# Mutations in an antibody Fv directed at a flavodoxin-like protein

The target is a flavodoxin-like domain-containing protein from Thermodesulfobacteriota. Its site spans helices and loops, combining aromatic and aliphatic side chains with a few charged ones.

Target sequence: MDLYYFSYTGTSKEIALALARRFNAIPKEIKTYSFPYSFWLLLSFIPGFEIRANFEPPQSPYGVLVFPKWTFNCPPVTYFLKKISFEKLILIITYGGWREIPYGEYYKKLASKNCKEVEVIYIKRKLWERKKELSLLEIERNIKEVLNQFK

Starting Fv: VH: QVQLVQSGAEVKKPGSSVKVSCKASGGTSDSYYISWVRQAPGQGLEYLGEVYFKVGSTNYNKKFKGRVTITADKSTSTAYMELSSLRSEDTAVYYCAREDFEPGNPTGGFEYWGQGTMVTVSS VL: DVVMTQSPLSLPVTLGQPASISCRSSQSYPLLALRLLLNWFQQRPGQSPRRLIYKGSNRASGVPDRFSGSGSGTDFTLKISRVEAEDVGVYYCMQNSEDPPTFGQGTKLEIK

Computed backbone of the complex, before any changes:
Amino acid sequence: MDLYYFSYTGTSKEIALALARRFNAIPKEIKTYSFPYSFWLLLSFIPGFEIRANFEPPQSPYGVLVFPKWTFNCPPVTYFLKKISFEKLILIITYGGWREIPYGEYYKKLASKNCKEVEVIYIKRKLWERKKELSLLEIERNIKEVLNQFK
Amino acid sequence: QVQLVQSGAEVKKPGSSVKVSCKASGGTSDSYYISWVRQAPGQGLEYLGEVYFKVGSTNYNKKFKGRVTITADKSTSTAYMELSSLRSEDTAVYYCAREDFEPGNPTGGFEYWGQGTMVTVSS
Amino acid sequence: DVVMTQSPLSLPVTLGQPASISCRSSQSYPLLALRLLLNWFQQRPGQSPRRLIYKGSNRASGVPDRFSGSGSGTDFTLKISRVEAEDVGVYYCMQNSEDPPTFGQGTKLEIK
Repeated sequence: MDLYYFSYTGTSKEIALALARRFNAIPKEIKTYSFPYSFWLLLSFIPGFEIRANFEPPQSPYGVLVFPKWTFNCPPVTYFLKKISFEKLILIITYGGWREIPYGEYYKKLASKNCKEVEVIYIKRKLWERKKELSLLEIERNIKEVLNQFK
Repeated sequence: QVQLVQSGAEVKKPGSSVKVSCKASGGTSDSYYISWVRQAPGQGLEYLGEVYFKVGSTNYNKKFKGRVTITADKSTSTAYMELSSLRSEDTAVYYCAREDFEPGNPTGGFEYWGQGTMVTVSS
Repeated sequence: DVVMTQSPLSLPVTLGQPASISCRSSQSYPLLALRLLLNWFQQRPGQSPRRLIYKGSNRASGVPDRFSGSGSGTDFTLKISRVEAEDVGVYYCMQNSEDPPTFGQGTKLEIK
């Protein structure tokens, strides 16, 4: 499986690296411009807006993508999902605040244009920070269940 | 058109609970929030929490310390707000409000309001 | 929590004259972000709140064009170009950008 991540504050990266160890996978960073926080925050209010990003090409029909919830849009991830296709894709969305479900529904719909099956997992940053090992085991179990379900 | 109809007024004793209903009718979207907002007599508006009707996920104002429980029944298009461990300062009109939510096209919030439910807490 | 501060809290206005209500956010987000999720509500005596303005400047359906919203950054304004008798009530701003949504204290509009 291909394991991708985009991270600004580090939580999505930390989860991706932990999953890479569990699945013996090479984590693939989605890289983009080094904009200040206030500029990314502004762009996050523009639905559907893309920012060019660089990433290693996929080498498997199965993907996992770990990325943060921003207000309405994470532009490098929006760019990535329009360029990539998988047979099965799992989106792992890290969030600090609220309204993560409609955010995930938007990205599930976006990804489904190029991917046959898309599932979403939501990880609250505070829960990850306090119970990392338990959260990781639950994420791993869900990934394994989804991959078996699609086989 | 969207209409929100709430249950009737309630008189409660301190330490008890109240459960207020909000029935949504009309509209074309199934992707909406029902939020709860209260107004103590002569006071302003205060958000309590919300439920996303499509899947039943909730968010709560932490100021209520877990005293609020919000649920949704899709089969009847009805949301419920339960406030427990009632205090006299919980005396207020409780409103439900609807926000149709499209992540790619935000509407700003609280487009439709219920008629309000008076909850009086007295010994 | 984001604090929304309204001014004035009481606003007596002569019928037919303009009225202006300001709302200030305690949080300094990028200027356009808060505007996109700023709302104005009207509550007539004995009634539920009614949305007047959403996304800082868009009038809600059925709201007369004498109501307008403007502002940016932390400072926002609701204007009524010509106050009518039916405009009596309390006006609230609300931010819906940060959890929890928060309201201003309200501005009571009265006819002199």

The prefixes H: and L: mark the binder's heavy and light chains, and unprefixed residues belong to the target. Numbering is sequential along each chain and follows no antibody scheme. All structures and binding changes are computed, not measured. Each round mutates the baseline, the best design so far.

## Round 1: H:S57P

H:Ser57, in CDR-H2, grazes Ile101. The prediction for its replacement by proline is unfavorable, and the starting design remains the baseline. The mutant cannot be placed reliably on the target, so contacts offer no explanation, although proline may distort the loop.

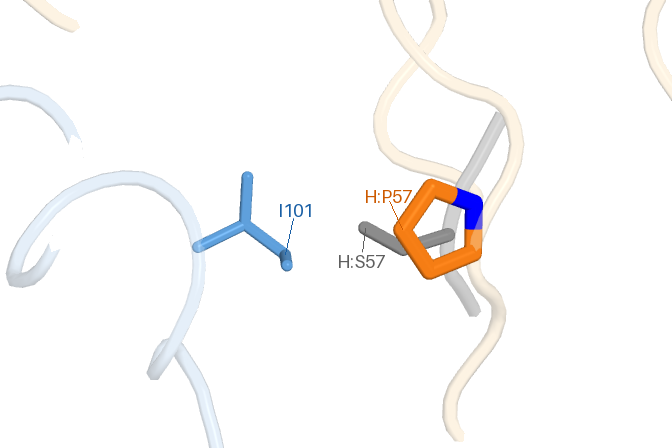
H:S57P beside Ile101, with the old side chain in gray, the new one in orange and the target in blue. Each close-up shows one of several predicted models, with close polar atoms joined by dashes; the text goes by what most predictions agree on, which may be fewer bonds.

## Round 2: L:S97L

L:Ser97, in CDR-L3, makes marginal contact with Phe45 and Trp98. Once it becomes leucine, the Fv is expected to grip more tightly, and the mutation is kept. L:Leu97 packs against Phe45, while L:Tyr29 loses contact with Leu41. The larger nonpolar side chain probably covers aromatic surface that serine leaves exposed.

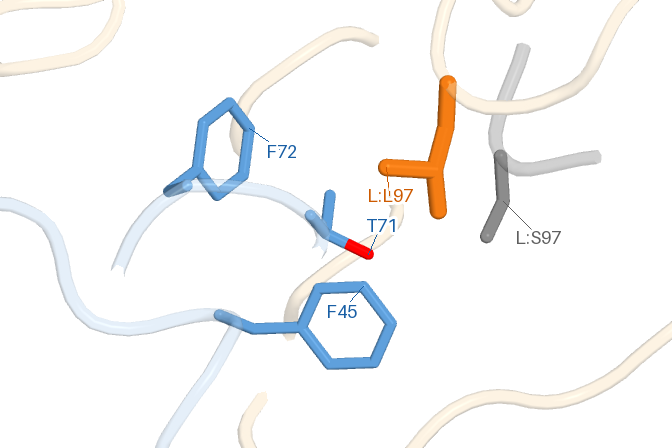
L:S97L with Phe45, Thr71 and Phe72.

## Round 3: L:D99F

L:Asp99, also in CDR-L3, lies against Trp98. With phenylalanine here, predicted affinity increases, and the mutation joins the baseline. L:Phe99 meets the same tryptophan, which H:Asn59 no longer contacts. An aromatic ring plausibly suits the indole better than a carboxylate, which is costly to shield from water.

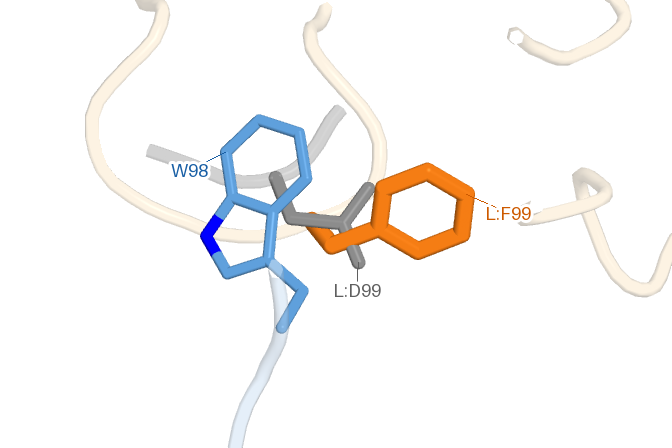
L:D99F with Trp98.

## Round 4: H:P103N

H:Pro103, in CDR-H3, rests on Tyr106. Introducing asparagine improves modelled binding, and it is carried forward. H:Asn103 still contacts Tyr106, and nearby H:Asn105 now reaches Phe72. The benefit may come from releasing proline's backbone constraint and letting the loop settle.

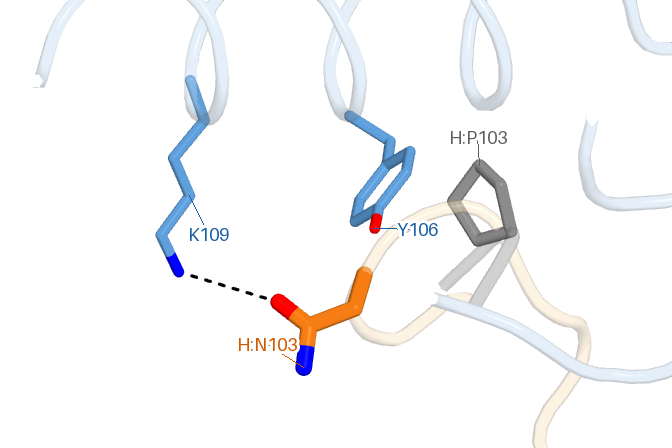
H:P103N with Tyr106 and Lys109, the old binder superposed on the new pose.

## Round 5: L:L37M

L:Leu37, in CDR-L1, contacts Phe72 in the current baseline. Against that design, the methionine variant is computed to be equivalent and is not kept. L:Met37 touches both Phe45 and Phe72, but L:Leu97 loses Phe45, so the changes may cancel.

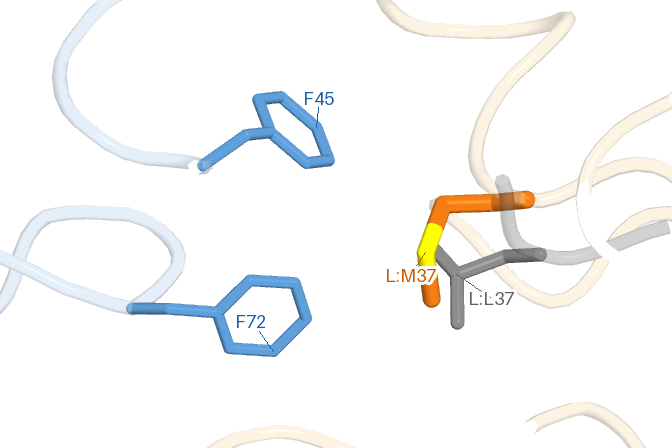
L:L37M with Phe45 and Phe72.

## Round 6: H:G104L

H:Gly104, in CDR-H3, sits just within reach of Phe72, Pro102, Tyr103 and Tyr106. Leucine receives an unfavorable binding prediction, so glycine stays. H:Leu104 packs against all these residues, and H:Lys54 against Glu105. However, H:Asn103 loses Tyr106, and H:Asn105 loses Pro47 and Phe72. The added bulk seems to lever its loop neighbors off the target.

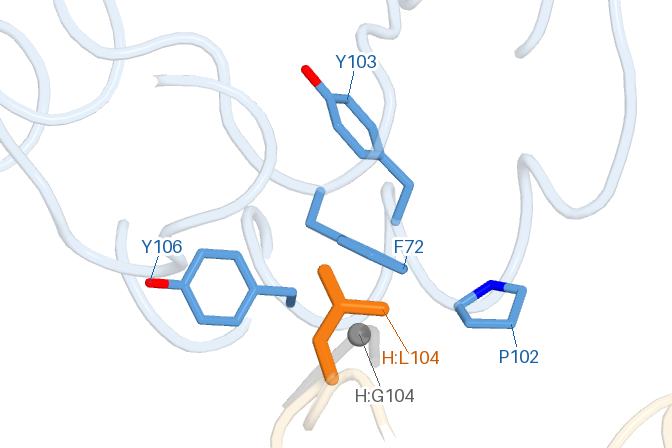
H:G104L with Phe72, Pro102, Tyr103 and Tyr106.

## Round 7: H:N105A

H:Asn105, in CDR-H3, lies against Pro47 and Phe72. Once it is trimmed to alanine, the Fv is predicted to hold the target more tightly, and this becomes the baseline. H:Ala105 retains only Phe72, while L:Leu37 gains contact with Phe45. A methyl group probably fits this nonpolar patch better than an amide that needs hydrogen-bond partners.

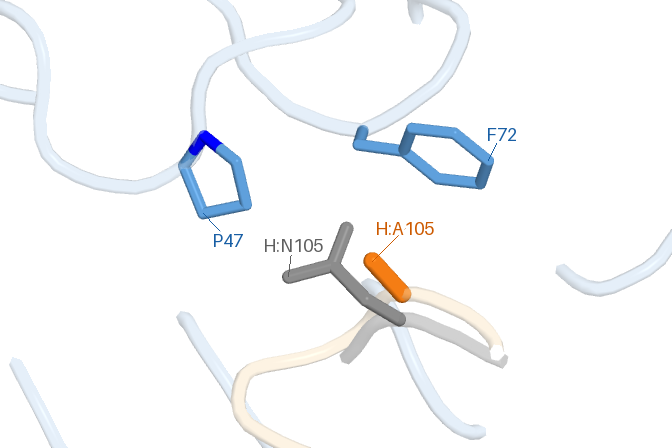
H:N105A with Pro47 and Phe72.

## Round 8: L:N96Y

L:Asn96, in CDR-L3, only brushes Trp98. After mutation to tyrosine, predicted affinity holds, and the baseline is unchanged. L:Tyr96 likewise makes little contact with Trp98, suggesting that its ring adds no useful packing.

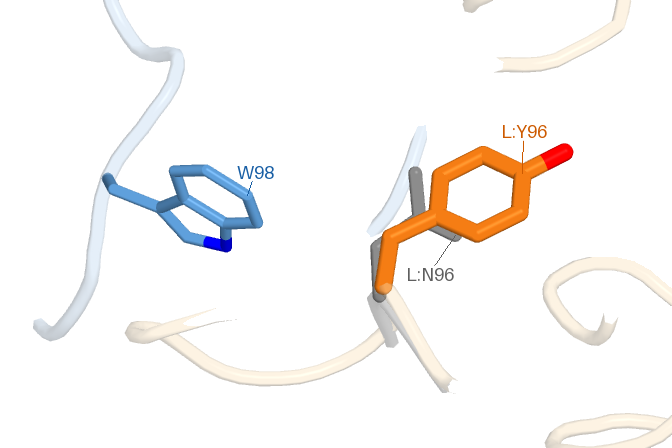
L:N96Y with Trp98.

## Round 9: H:S57N

H:Ser57 now skims Glu100 and Ile101. Introducing asparagine gives no appreciable shift in computed binding, and serine is retained. H:Asn57 makes fuller contact with Ile101, but a polar amide presumably gains little from an aliphatic partner.

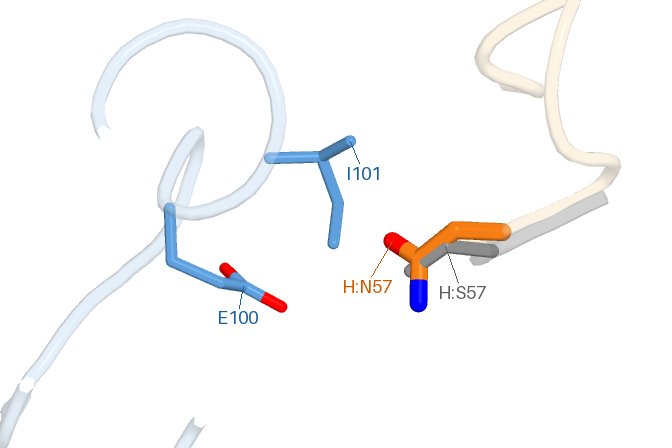
H:S57N with Glu100 and Ile101.

## Round 10: H:F101W

H:Phe101, in CDR-H3, rests against Arg99 and Pro102. The tryptophan variant ranks level with the baseline in predicted binding and is set aside. H:Trp101 adds contact with Phe72, and L:Asn96 gains a backbone hydrogen bond with Arg99. In apparent exchange, Arg99 loses its packing with H:Tyr33 and its salt bridge with H:Glu50, and H:Asn103 leaves Tyr106.

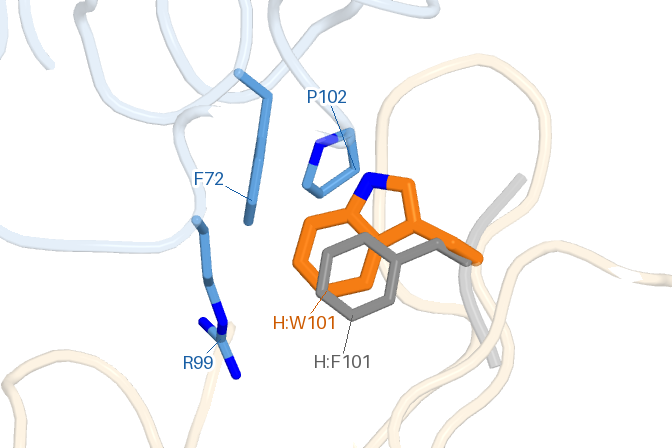
H:F101W with Phe72, Arg99 and Pro102.

## Round 11: L:L97M

L:Leu97 contacts Phe45 and forms a backbone hydrogen bond with Trp98. The computed effect of methionine on binding is neutral, so leucine stays. L:Met97 keeps Phe45 without the hydrogen bond, which suggests that nonpolar contact matters more at this position.

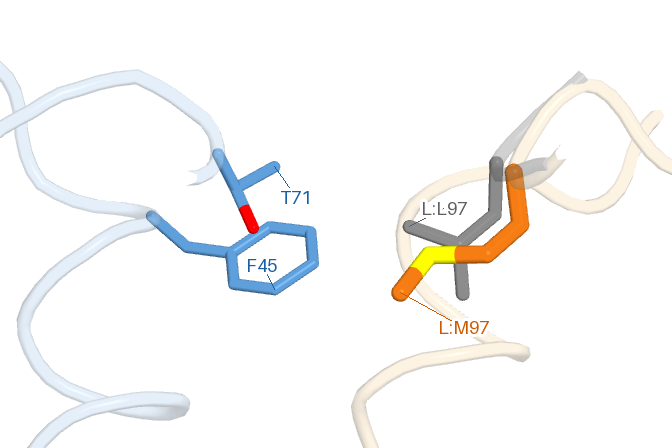
L:L97M with Phe45 and Thr71.

## Round 12: H:G104A

H:Gly104 remains in glancing contact with Phe72, Pro102, Tyr103 and Tyr106. With alanine in its place, the Fv is expected to grip about as tightly as the baseline, which stands. H:Ala104 packs against Tyr103 and Tyr106. Arg99 gains a backbone hydrogen bond with L:Asn96 but loses H:Tyr33 and the H:Glu50 salt bridge. There appears to be room for a methyl group, though not for leucine.

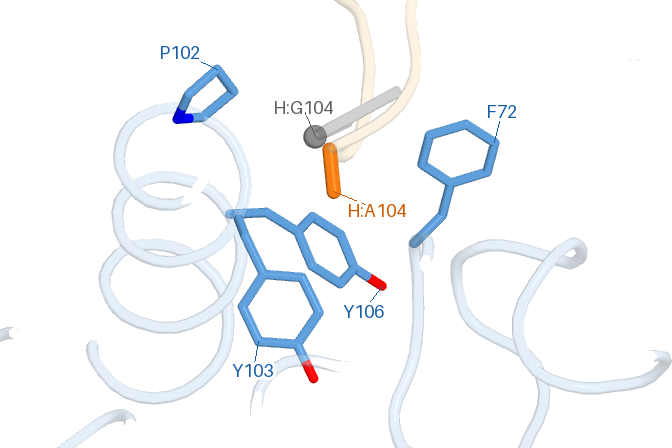
H:G104A with Phe72, Pro102, Tyr103 and Tyr106.

## Round 13: H:E50F

H:Glu50, in CDR-H2, touches Trp98 and forms a salt bridge with Arg99. Following mutation to phenylalanine, modelled affinity is essentially unchanged, and glutamate is retained. H:Phe50 keeps Trp98, which H:Tyr33 now also contacts, and L:Asn96 gains hydrogen bonding to Arg99, partly through the backbone. These gains may compensate for the lost salt bridge.

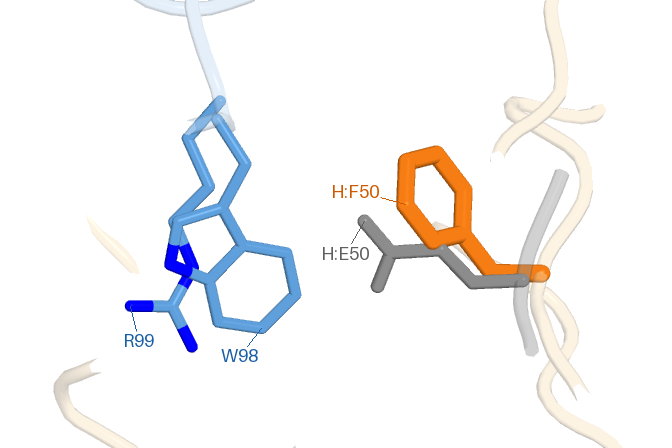
H:E50F with Trp98 and Arg99.

## Round 14: L:P30F

L:Pro30, in CDR-L1, sits against the helical residues Ser38 and Leu41. Introducing phenylalanine leaves predicted binding about the same, so proline stays. L:Phe30 has the same partners, while L:Leu31 loses Leu42. The larger ring appears to bring no net gain in packing.

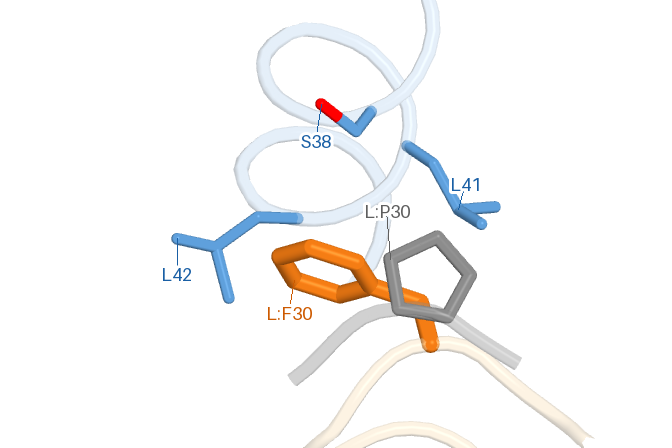
L:P30F with Ser38, Leu41 and Leu42.

## Round 15: H:F101L

H:Phe101 contacts Arg99 and Pro102 in the baseline. Relative to it, leucine is computed to bind equivalently and is not adopted. H:Leu101 keeps only Pro102, while H:Lys54 gains packing with Glu105 and H:Asn103 with Pro47. Phenylalanine, tryptophan and leucine all cover Pro102, which may be this position's main role.

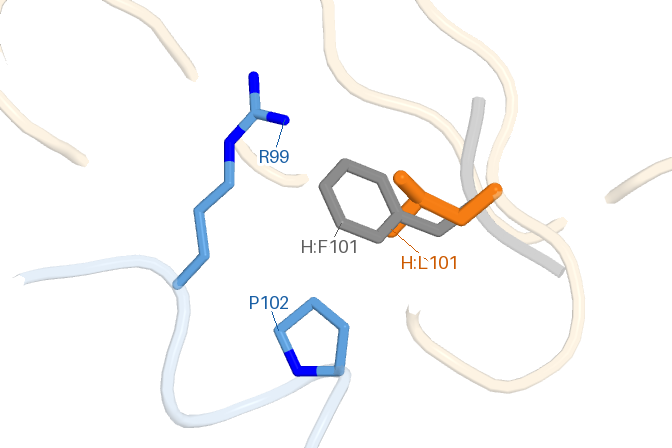
H:F101L with Arg99 and Pro102.

## Round 16: L:L37F

L:Leu37 now touches both Phe45 and Phe72. The prediction for phenylalanine is neutral, and the baseline stands. L:Phe37 additionally reaches Thr71, but L:Leu97 loses Phe45, as it does with L:L37M. The two light-chain positions seem to compete for the same surface.

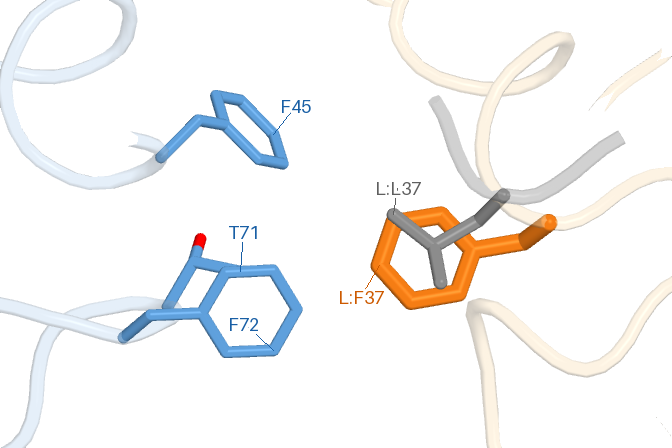
L:L37F with Phe45, Thr71 and Phe72.

## Round 17: H:N103F

H:Asn103 lies against Tyr106. Once it becomes phenylalanine, the expected grip is similar to the baseline's, and asparagine stays. H:Phe103 keeps Tyr106 and adds Pro47. That such different side chains perform alike fits the idea that the earlier gain comes from removing proline.

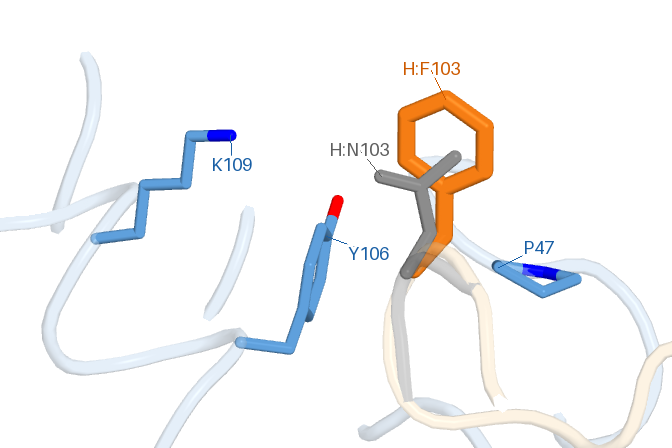
H:N103F with Pro47, Tyr106 and Lys109.

## Final design: L:S97L + L:D99F + H:P103N + H:N105A

The highest-ranked variant is the baseline set in round 7. It is predicted to bind far better than the starting Fv, and its interface is modelled with confidence.

Final Fv: VH: QVQLVQSGAEVKKPGSSVKVSCKASGGTSDSYYISWVRQAPGQGLEYLGEVYFKVGSTNYNKKFKGRVTITADKSTSTAYMELSSLRSEDTAVYYCAREDFENGAPTGGFEYWGQGTMVTVSS VL: DVVMTQSPLSLPVTLGQPASISCRSSQSYPLLALRLLLNWFQQRPGQSPRRLIYKGSNRASGVPDRFSGSGSGTDFTLKISRVEAEDVGVYYCMQNLEFPPTFGQGTKLEIK

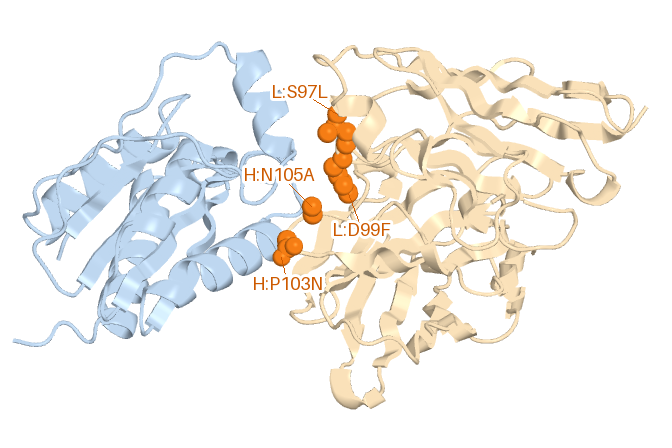
The final complex, with the target in pale blue, the binder in pale orange and side chains that differ from the start as orange spheres.

## What the target wants from a binder

The predictions favor nonpolar cover for the target's aromatic residues. Phe45 is met by L:Ala33, L:Leu36, L:Leu37 and leucine or methionine at L:97. Trp98 is met by H:Glu50, L:Pro101 and L:Phe99, where a ring is preferred to aspartate. Phe72 takes L:Leu37, H:Pro106 and H:Ala105, where alanine is preferred to asparagine. L:Pro30 and L:Leu31 extend the packing along the helix from Ser38 to Leu42.

The charged residues have complementary partners in the model: H:Glu50 and H:Glu99 for Arg99, and H:Lys54 and the hydrogen-bonding H:Tyr52 for Glu105. The H:Glu50 salt bridge, however, appears exchangeable for other contacts. H:Tyr33, H:Tyr52 and a sizeable hydrophobic residue at H:101 cover Pro102, while asparagine or phenylalanine at H:103 serves Tyr106.

The predictions favor keeping H:104 small and avoiding proline at H:57 and H:103. Enlarging nonpolar side chains that already pack, as at L:30, L:37 and H:101, tends to trade one contact for another without a computed gain.